Researcher: The target is a luciferin-regenerating enzyme-like protein from Lepeophtheirus salmonis, possibly just one domain of it.

Target sequence: MYYIDYIRGVLLEFHYDLQRVKASAYYKLVDFKDIGLHGHPSGLALDTKGYLWIGFRGTGQIARIHPRKPDKINRILTIPQPDVTDIAFDNLKDTLYVLTRKSLYALRNIGAQGVLQPGYA

Starting nanobody, numbered sequentially: DVQLVESGGGLVQPGGSLRLSCAASGRTTSSTVMGWFRQAPGKAREFVVAIKNDVIVVDAVSLEGRFTISRDNAKNTVYLQINSLRPEDTAVYYCASGRPGSSSYNLREDNAAYWGQGTLVTVSS

Modeller: All structures and outcomes here are computed predictions, with no experiment behind them.

Researcher: What does D59Y, in the binder's CDR2, do?

Modeller: Predicted affinity decreases. Asp59 only grazes the target's Ser103, Leu104 and Tyr105, yet with tyrosine there is no reliable pose. The ring may be too bulky, or the acid may matter. The starting design stays.

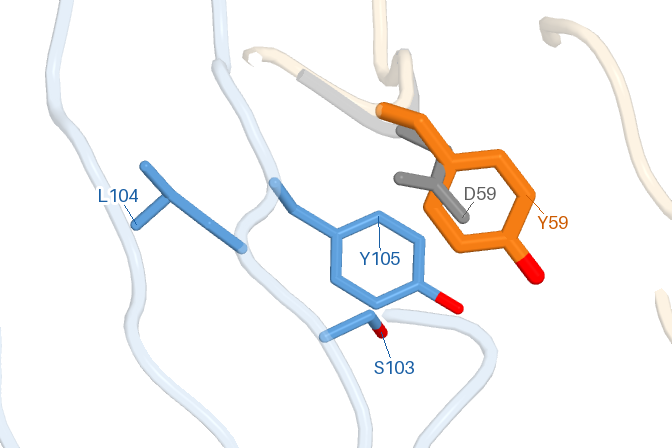
D59Y beside target Ser103, Leu104 and Tyr105, with the old side chain gray, the new one orange and target residues blue. Throughout, dashed lines are the polar contacts of just the one model drawn; the description keeps to bonds found in a majority of the models.

Researcher: And Y105L, in CDR3?

Modeller: Predicted affinity holds level. The binder's Tyr105 hydrogen-bonds to target Arg75 and rests against Leu77, whereas leucine just brushes Thr78. Binder Asp59 gains a hydrogen bond to target Ser103, perhaps compensating. The swap isn't kept.

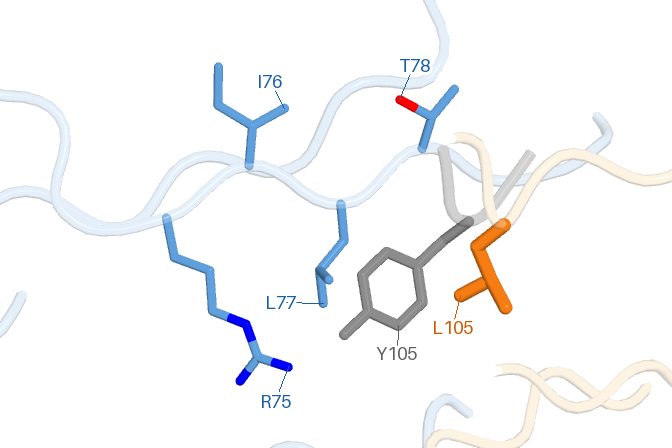
Y105L with target Arg75, Ile76, Leu77 and Thr78.

Researcher: How do D54A, I56V and D59H fare together?

Modeller: They decrease predicted affinity. In CDR2, Asp54 makes a backbone hydrogen bond to target Asn109, and Ile56 pairs backbones with target Arg108. The variant has no dependable pose, and blame can't be divided among three swaps.

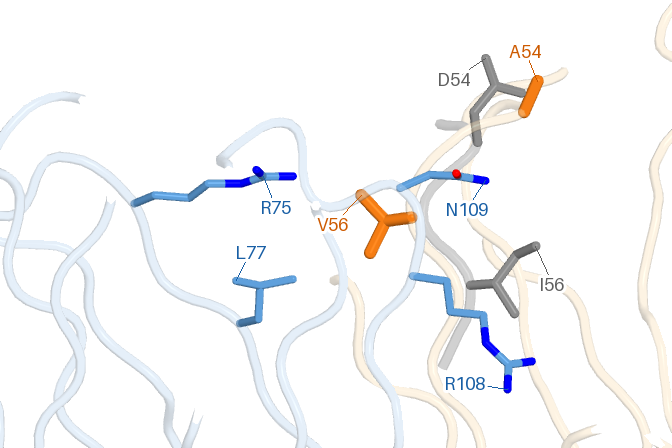
I56V and D54A laid onto the earlier pose, near target Arg75, Leu77, Arg108 and Asn109.

Researcher: What about R108Y in CDR3?

Modeller: There is no real change in predicted affinity. The binder's Arg108 lies against target Pro80, and tyrosine covers Thr78 as well. CDR2 also slips by one residue: Val57 and Asp59 replace Ile56 and Val58 as backbone partners of target Arg108 and Ala106. The starting design remains the best design so far.

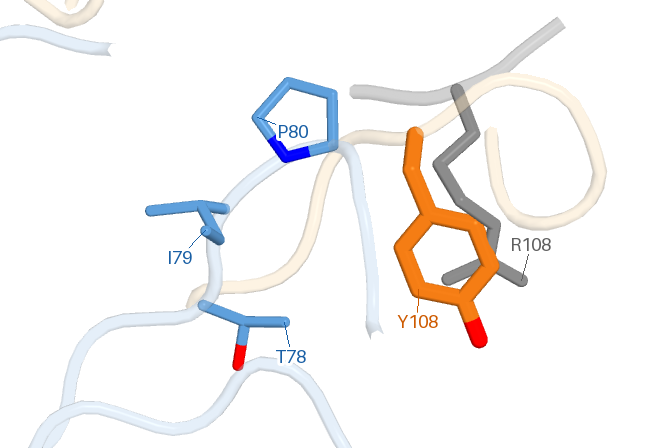
R108Y with target Thr78, Ile79 and Pro80.

Researcher: Suppose I56V is paired with D59I?

Modeller: Predicted affinity decreases, and the pose becomes uncertain. Valine could in principle keep Ile56's backbone bond to target Arg108, while isoleucine makes position 59 hydrophobic. Losing Asp59 is a recurring suspect, though this pair doesn't isolate it.

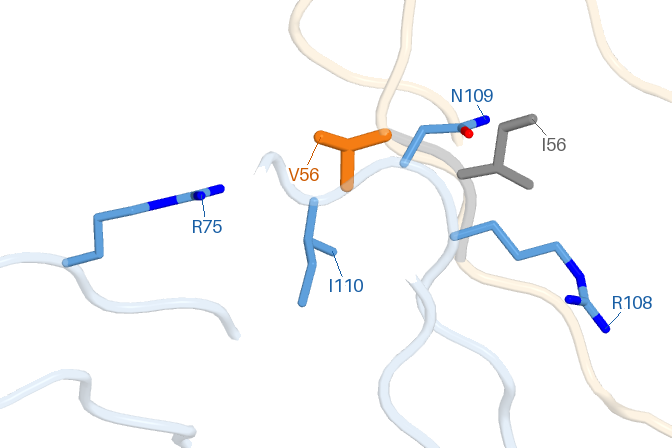
I56V near target Arg75, Arg108, Asn109 and Ile110.

Researcher: What happens with V55T?

Modeller: Predicted affinity is about the same. CDR2's Val55 skims several target residues, including Asn109 and Ile110, while the similarly shaped threonine makes a backbone hydrogen bond to Asn109. CDR2 slips again, apparently trading one set of backbone bonds for a comparable set. Valine stays.

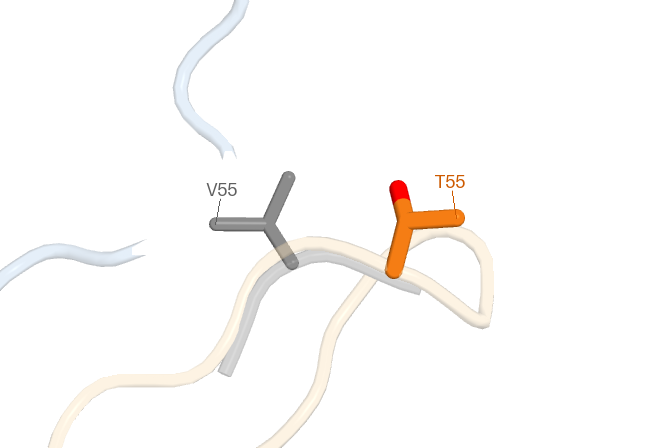
V55T with the old binder laid onto the new pose and no target residue close enough to draw.

Researcher: Does N106I, in CDR3, change anything?

Modeller: Predicted affinity barely moves. Both asparagine and isoleucine sit against target Thr78, so a more hydrophobic side chain seems to add nothing there. It isn't adopted.

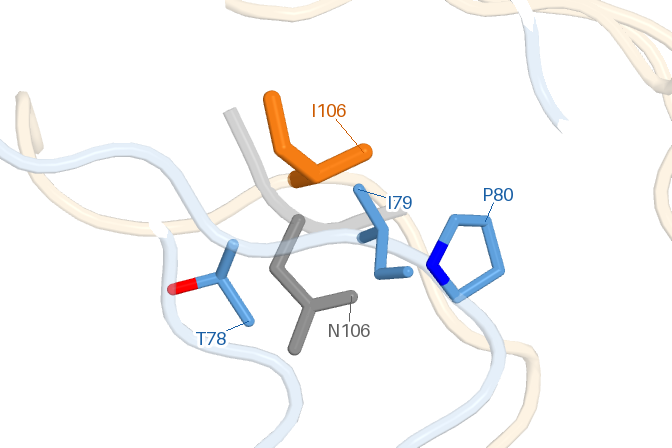
N106I with target Thr78, Ile79 and Pro80.

Researcher: And D59E?

Modeller: Predicted affinity decreases sharply, with no trustworthy pose. Glutamate keeps the charge and adds just one methylene. Aspartate's light contact with target Ser103 through Tyr105 doesn't explain so large an effect, but its short length may matter to the fit.

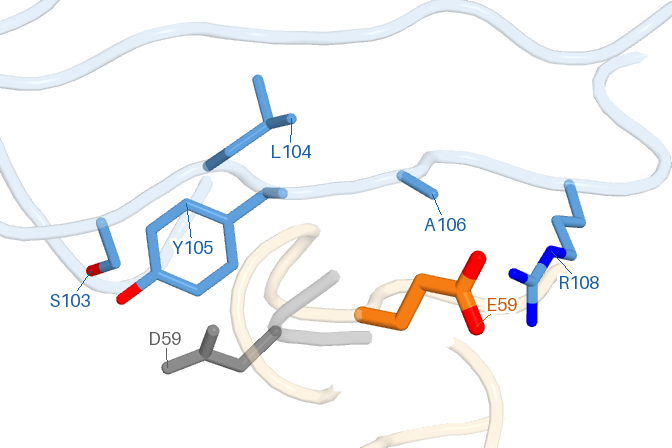
D59E laid onto the earlier pose, beside target Ser103, Leu104, Tyr105, Ala106 and Arg108.

Researcher: What comes of D54Y with V55A?

Modeller: Another large decrease in predicted affinity. Asp54 normally bonds to target Asn109, with Val55 lightly touching nearby, but this variant finds no convincing pose. Either added bulk at 54 or lost bulk at 55 could disturb CDR2.

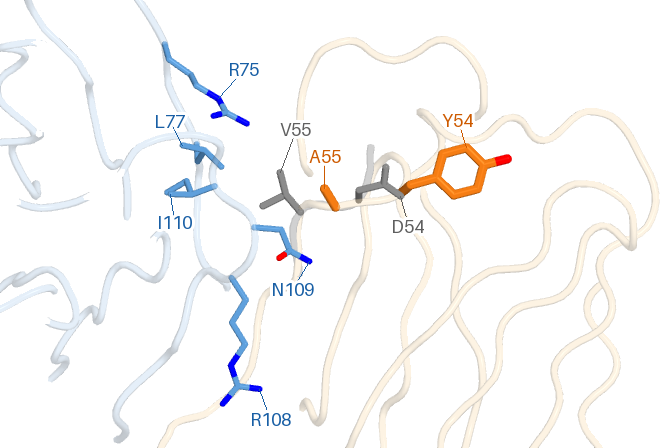
V55A and D54Y laid onto the earlier pose, near target Arg75, Leu77, Arg108, Asn109 and Ile110.

Researcher: How about I56N, D59V and R108M?

Modeller: Together they decrease predicted affinity and leave the pose unresolved. They alter Ile56, the backbone partner of target Arg108, along with Asp59 and the arginine over target Pro80. No single cause can be assigned, and we still have the starting design.

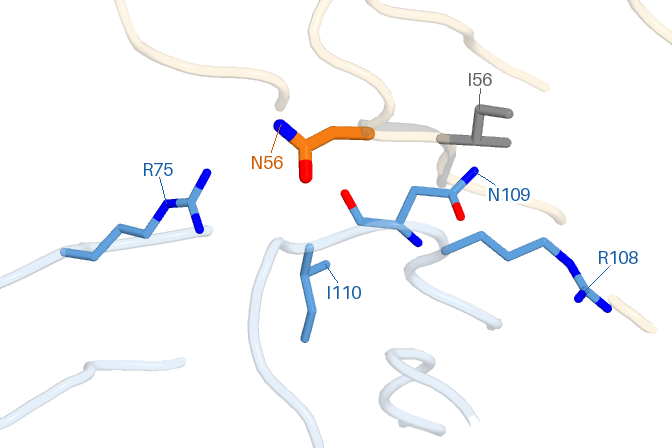
I56N near target Arg75, Arg108, Asn109 and Ile110.

Researcher: What do Y105F and N106D do in CDR3?

Modeller: Predicted affinity increases, making this the best design so far. Phenylalanine stays against target Leu77 but lacks the hydroxyl and the hydrogen bond to Arg75. Aspartate keeps asparagine's contact with Thr78, and binder Asp59 gains a hydrogen bond to target Ser103. That bond also appears with Y105L, without benefit, so the contacts don't fully explain the gain. Both swaps carry forward.

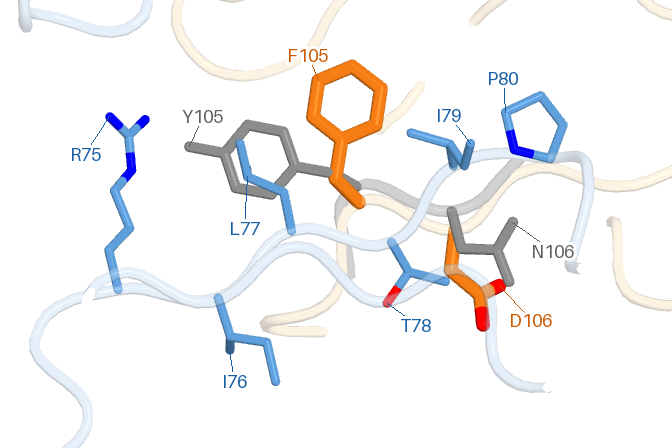
Y105F and N106D along target Arg75 through Pro80.

Researcher: On that new background, what does G98L do?

Modeller: It decreases predicted affinity. Neither residue at this CDR3 position steadily touches the target, and binder Asp106 even gains a backbone bond with target Thr78. The contacts don't account for the loss, and this round's swap is dropped.

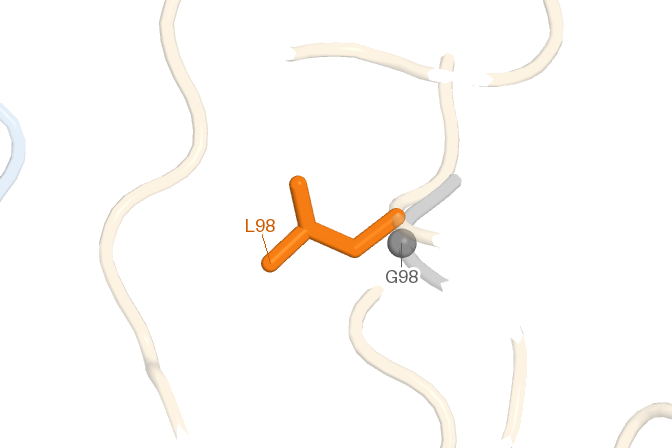
G98L, with no target residue close enough to draw.

Researcher: And F105Y with R108S?

Modeller: Predicted affinity is essentially unchanged. Tyrosine still meets target Leu77, serine still meets Pro80, and binder Val58 adds contact with target Ala106. Neither phenylalanine nor arginine looks essential, but the best design so far keeps both.

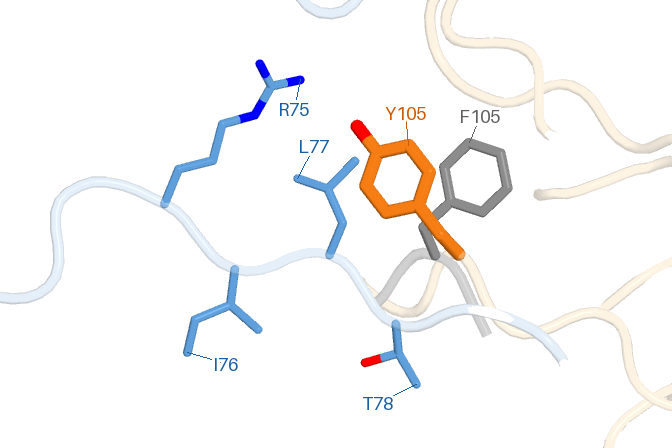
F105Y with target Arg75, Ile76, Leu77 and Thr78.

Researcher: What about S104T with F105W?

Modeller: Predicted affinity stays level again. Binder position 104 has no lasting target contact either way, and tryptophan leans on target Leu77 as phenylalanine does. That leucine seems to accept various rings without rewarding size. Neither swap is kept.

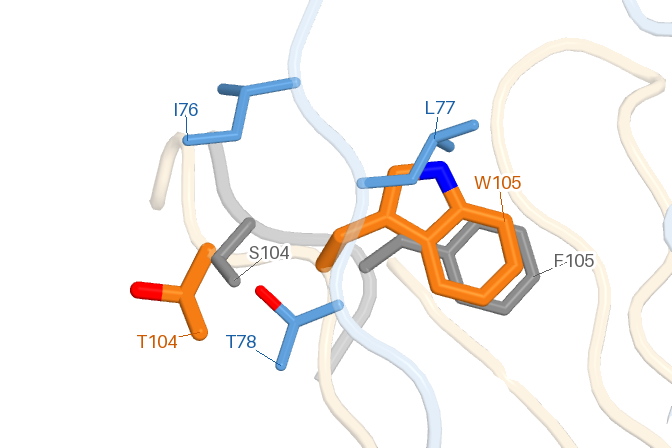
F105W and S104T with target Ile76, Leu77 and Thr78.

Researcher: How does D110E, also in CDR3, turn out?

Modeller: Predicted affinity increases, and Glu110 joins the best design so far. Neither acid makes steady contact with the target, so any effect is presumably indirect, perhaps through the loop's shape.

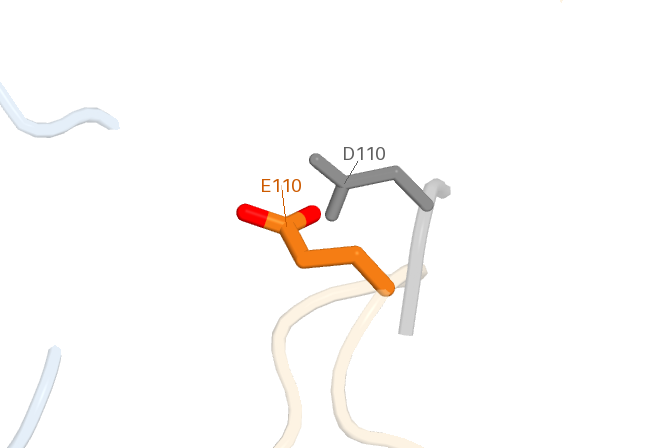
D110E, with no target residue close enough to draw.

Researcher: And R108D?

Modeller: That decreases predicted affinity. In this design the binder's Arg108 hydrogen-bonds to the backbone of target Thr59 and lies across Thr78 and Pro80. Aspartate keeps only Pro80. Since tyrosine and serine are tolerated in earlier rounds, the negative charge may be the trouble. Arginine stays.

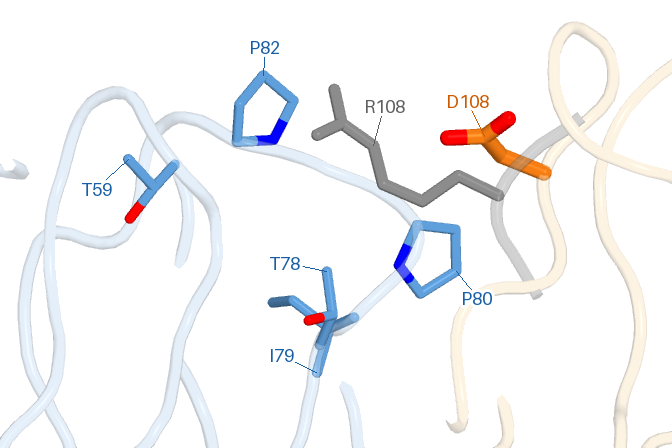
R108D with target Thr59, Thr78, Ile79, Pro80 and Pro82.

Researcher: What happens with V55W and V58M in CDR2?

Modeller: Predicted affinity decreases. Position 55 moves from target Ile110 to Asn109, where tryptophan makes contact and a backbone hydrogen bond. Methionine touches target Ile79, Pro80, Tyr105 and Leu107 but loses valine's backbone pairing with Ala106. CDR2 slips, and Asp59 gains a salt bridge with target Arg108. The extra bulk may fit poorly despite these contacts, and both valines stay.

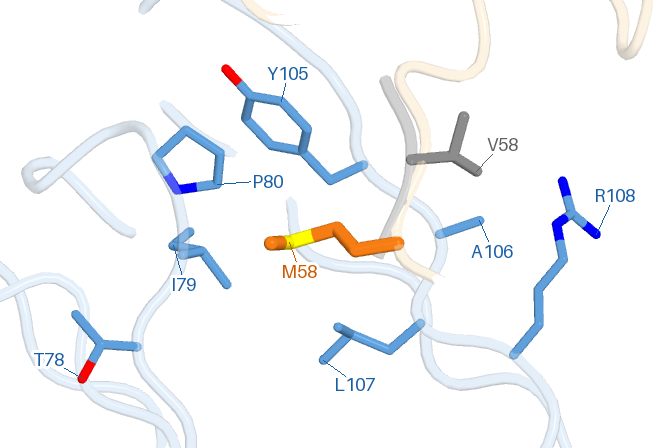
V58M with target Thr78 through Pro80 and Tyr105 through Arg108.

Researcher: What about T28I in CDR1, with G98L and A112F in CDR3?

Modeller: Predicted affinity increases, and all three are kept. None of these positions steadily contacts the target, before or after. CDR2 slips, with Val55 bonding to target Asn109, Val57 pairing with Arg108 and Val58 resting on Leu107, while the bonds from Asp54 and Ile56 disappear. Similar slips bring no gain in other rounds, and G98L alone is unfavorable, so the cause remains unclear.

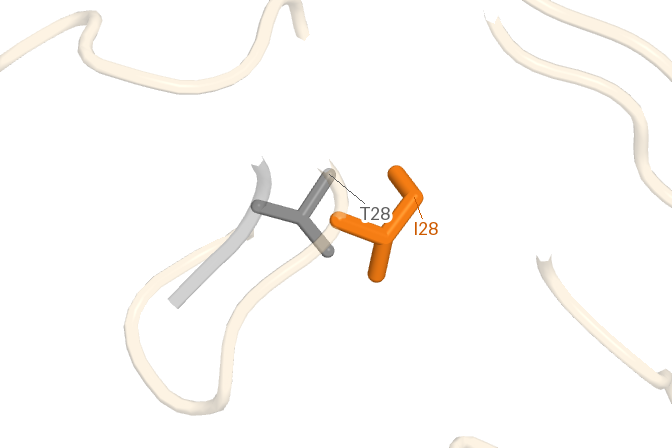
T28I, with no target residue close enough to draw.

Researcher: Which design is best overall?

Modeller: That one, carrying T28I, G98L, Y105F, N106D, D110E and A112F. Its predicted affinity is far above the start's, and its interface is modelled with confidence.

Final sequence: DVQLVESGGGLVQPGGSLRLSCAASGRITSSTVMGWFRQAPGKAREFVVAIKNDVIVVDAVSLEGRFTISRDNAKNTVYLQINSLRPEDTAVYYCASLRPGSSSFDLREENFAYWGQGTLVTVSS

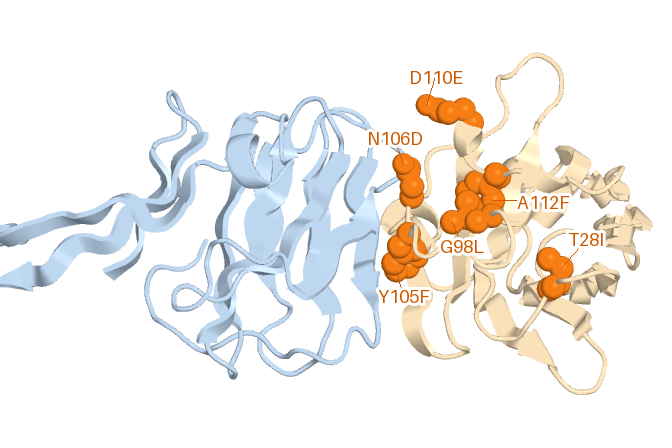
The final complex, with the target pale blue, the binder pale orange and side chains that differ from the start as orange spheres.

Researcher: So what does this target want from a binder?

Modeller: The predictions favor backbone pairing along two of its strands. On one, binder Val57, Asp59 and Val61 pair with target Arg108, Ala106 and Leu104, and Asp59 adds a salt bridge to that arginine. Hydrophobic side chains fill in around them: binder Val58 on target Leu107, and framework Phe47, Ala60 and Val61 around target Tyr105. On the other strand, binder Phe105 and Leu107 pair with target Thr78, while their side chains cover Leu77 and Pro80 respectively.

The favored pattern keeps aspartate at binder position 59, modest side chains at 55 and 58, and an aromatic ring at 105, though leucine is tolerated there. Asp106 and Arg108 of the binder both suit target Thr78, and Glu110 helps without touching the target. The predictions argue against replacing Asp59, even with glutamate, or putting aspartate at 108. Changes at 54 and 56 also look risky, although they only appear in combinations.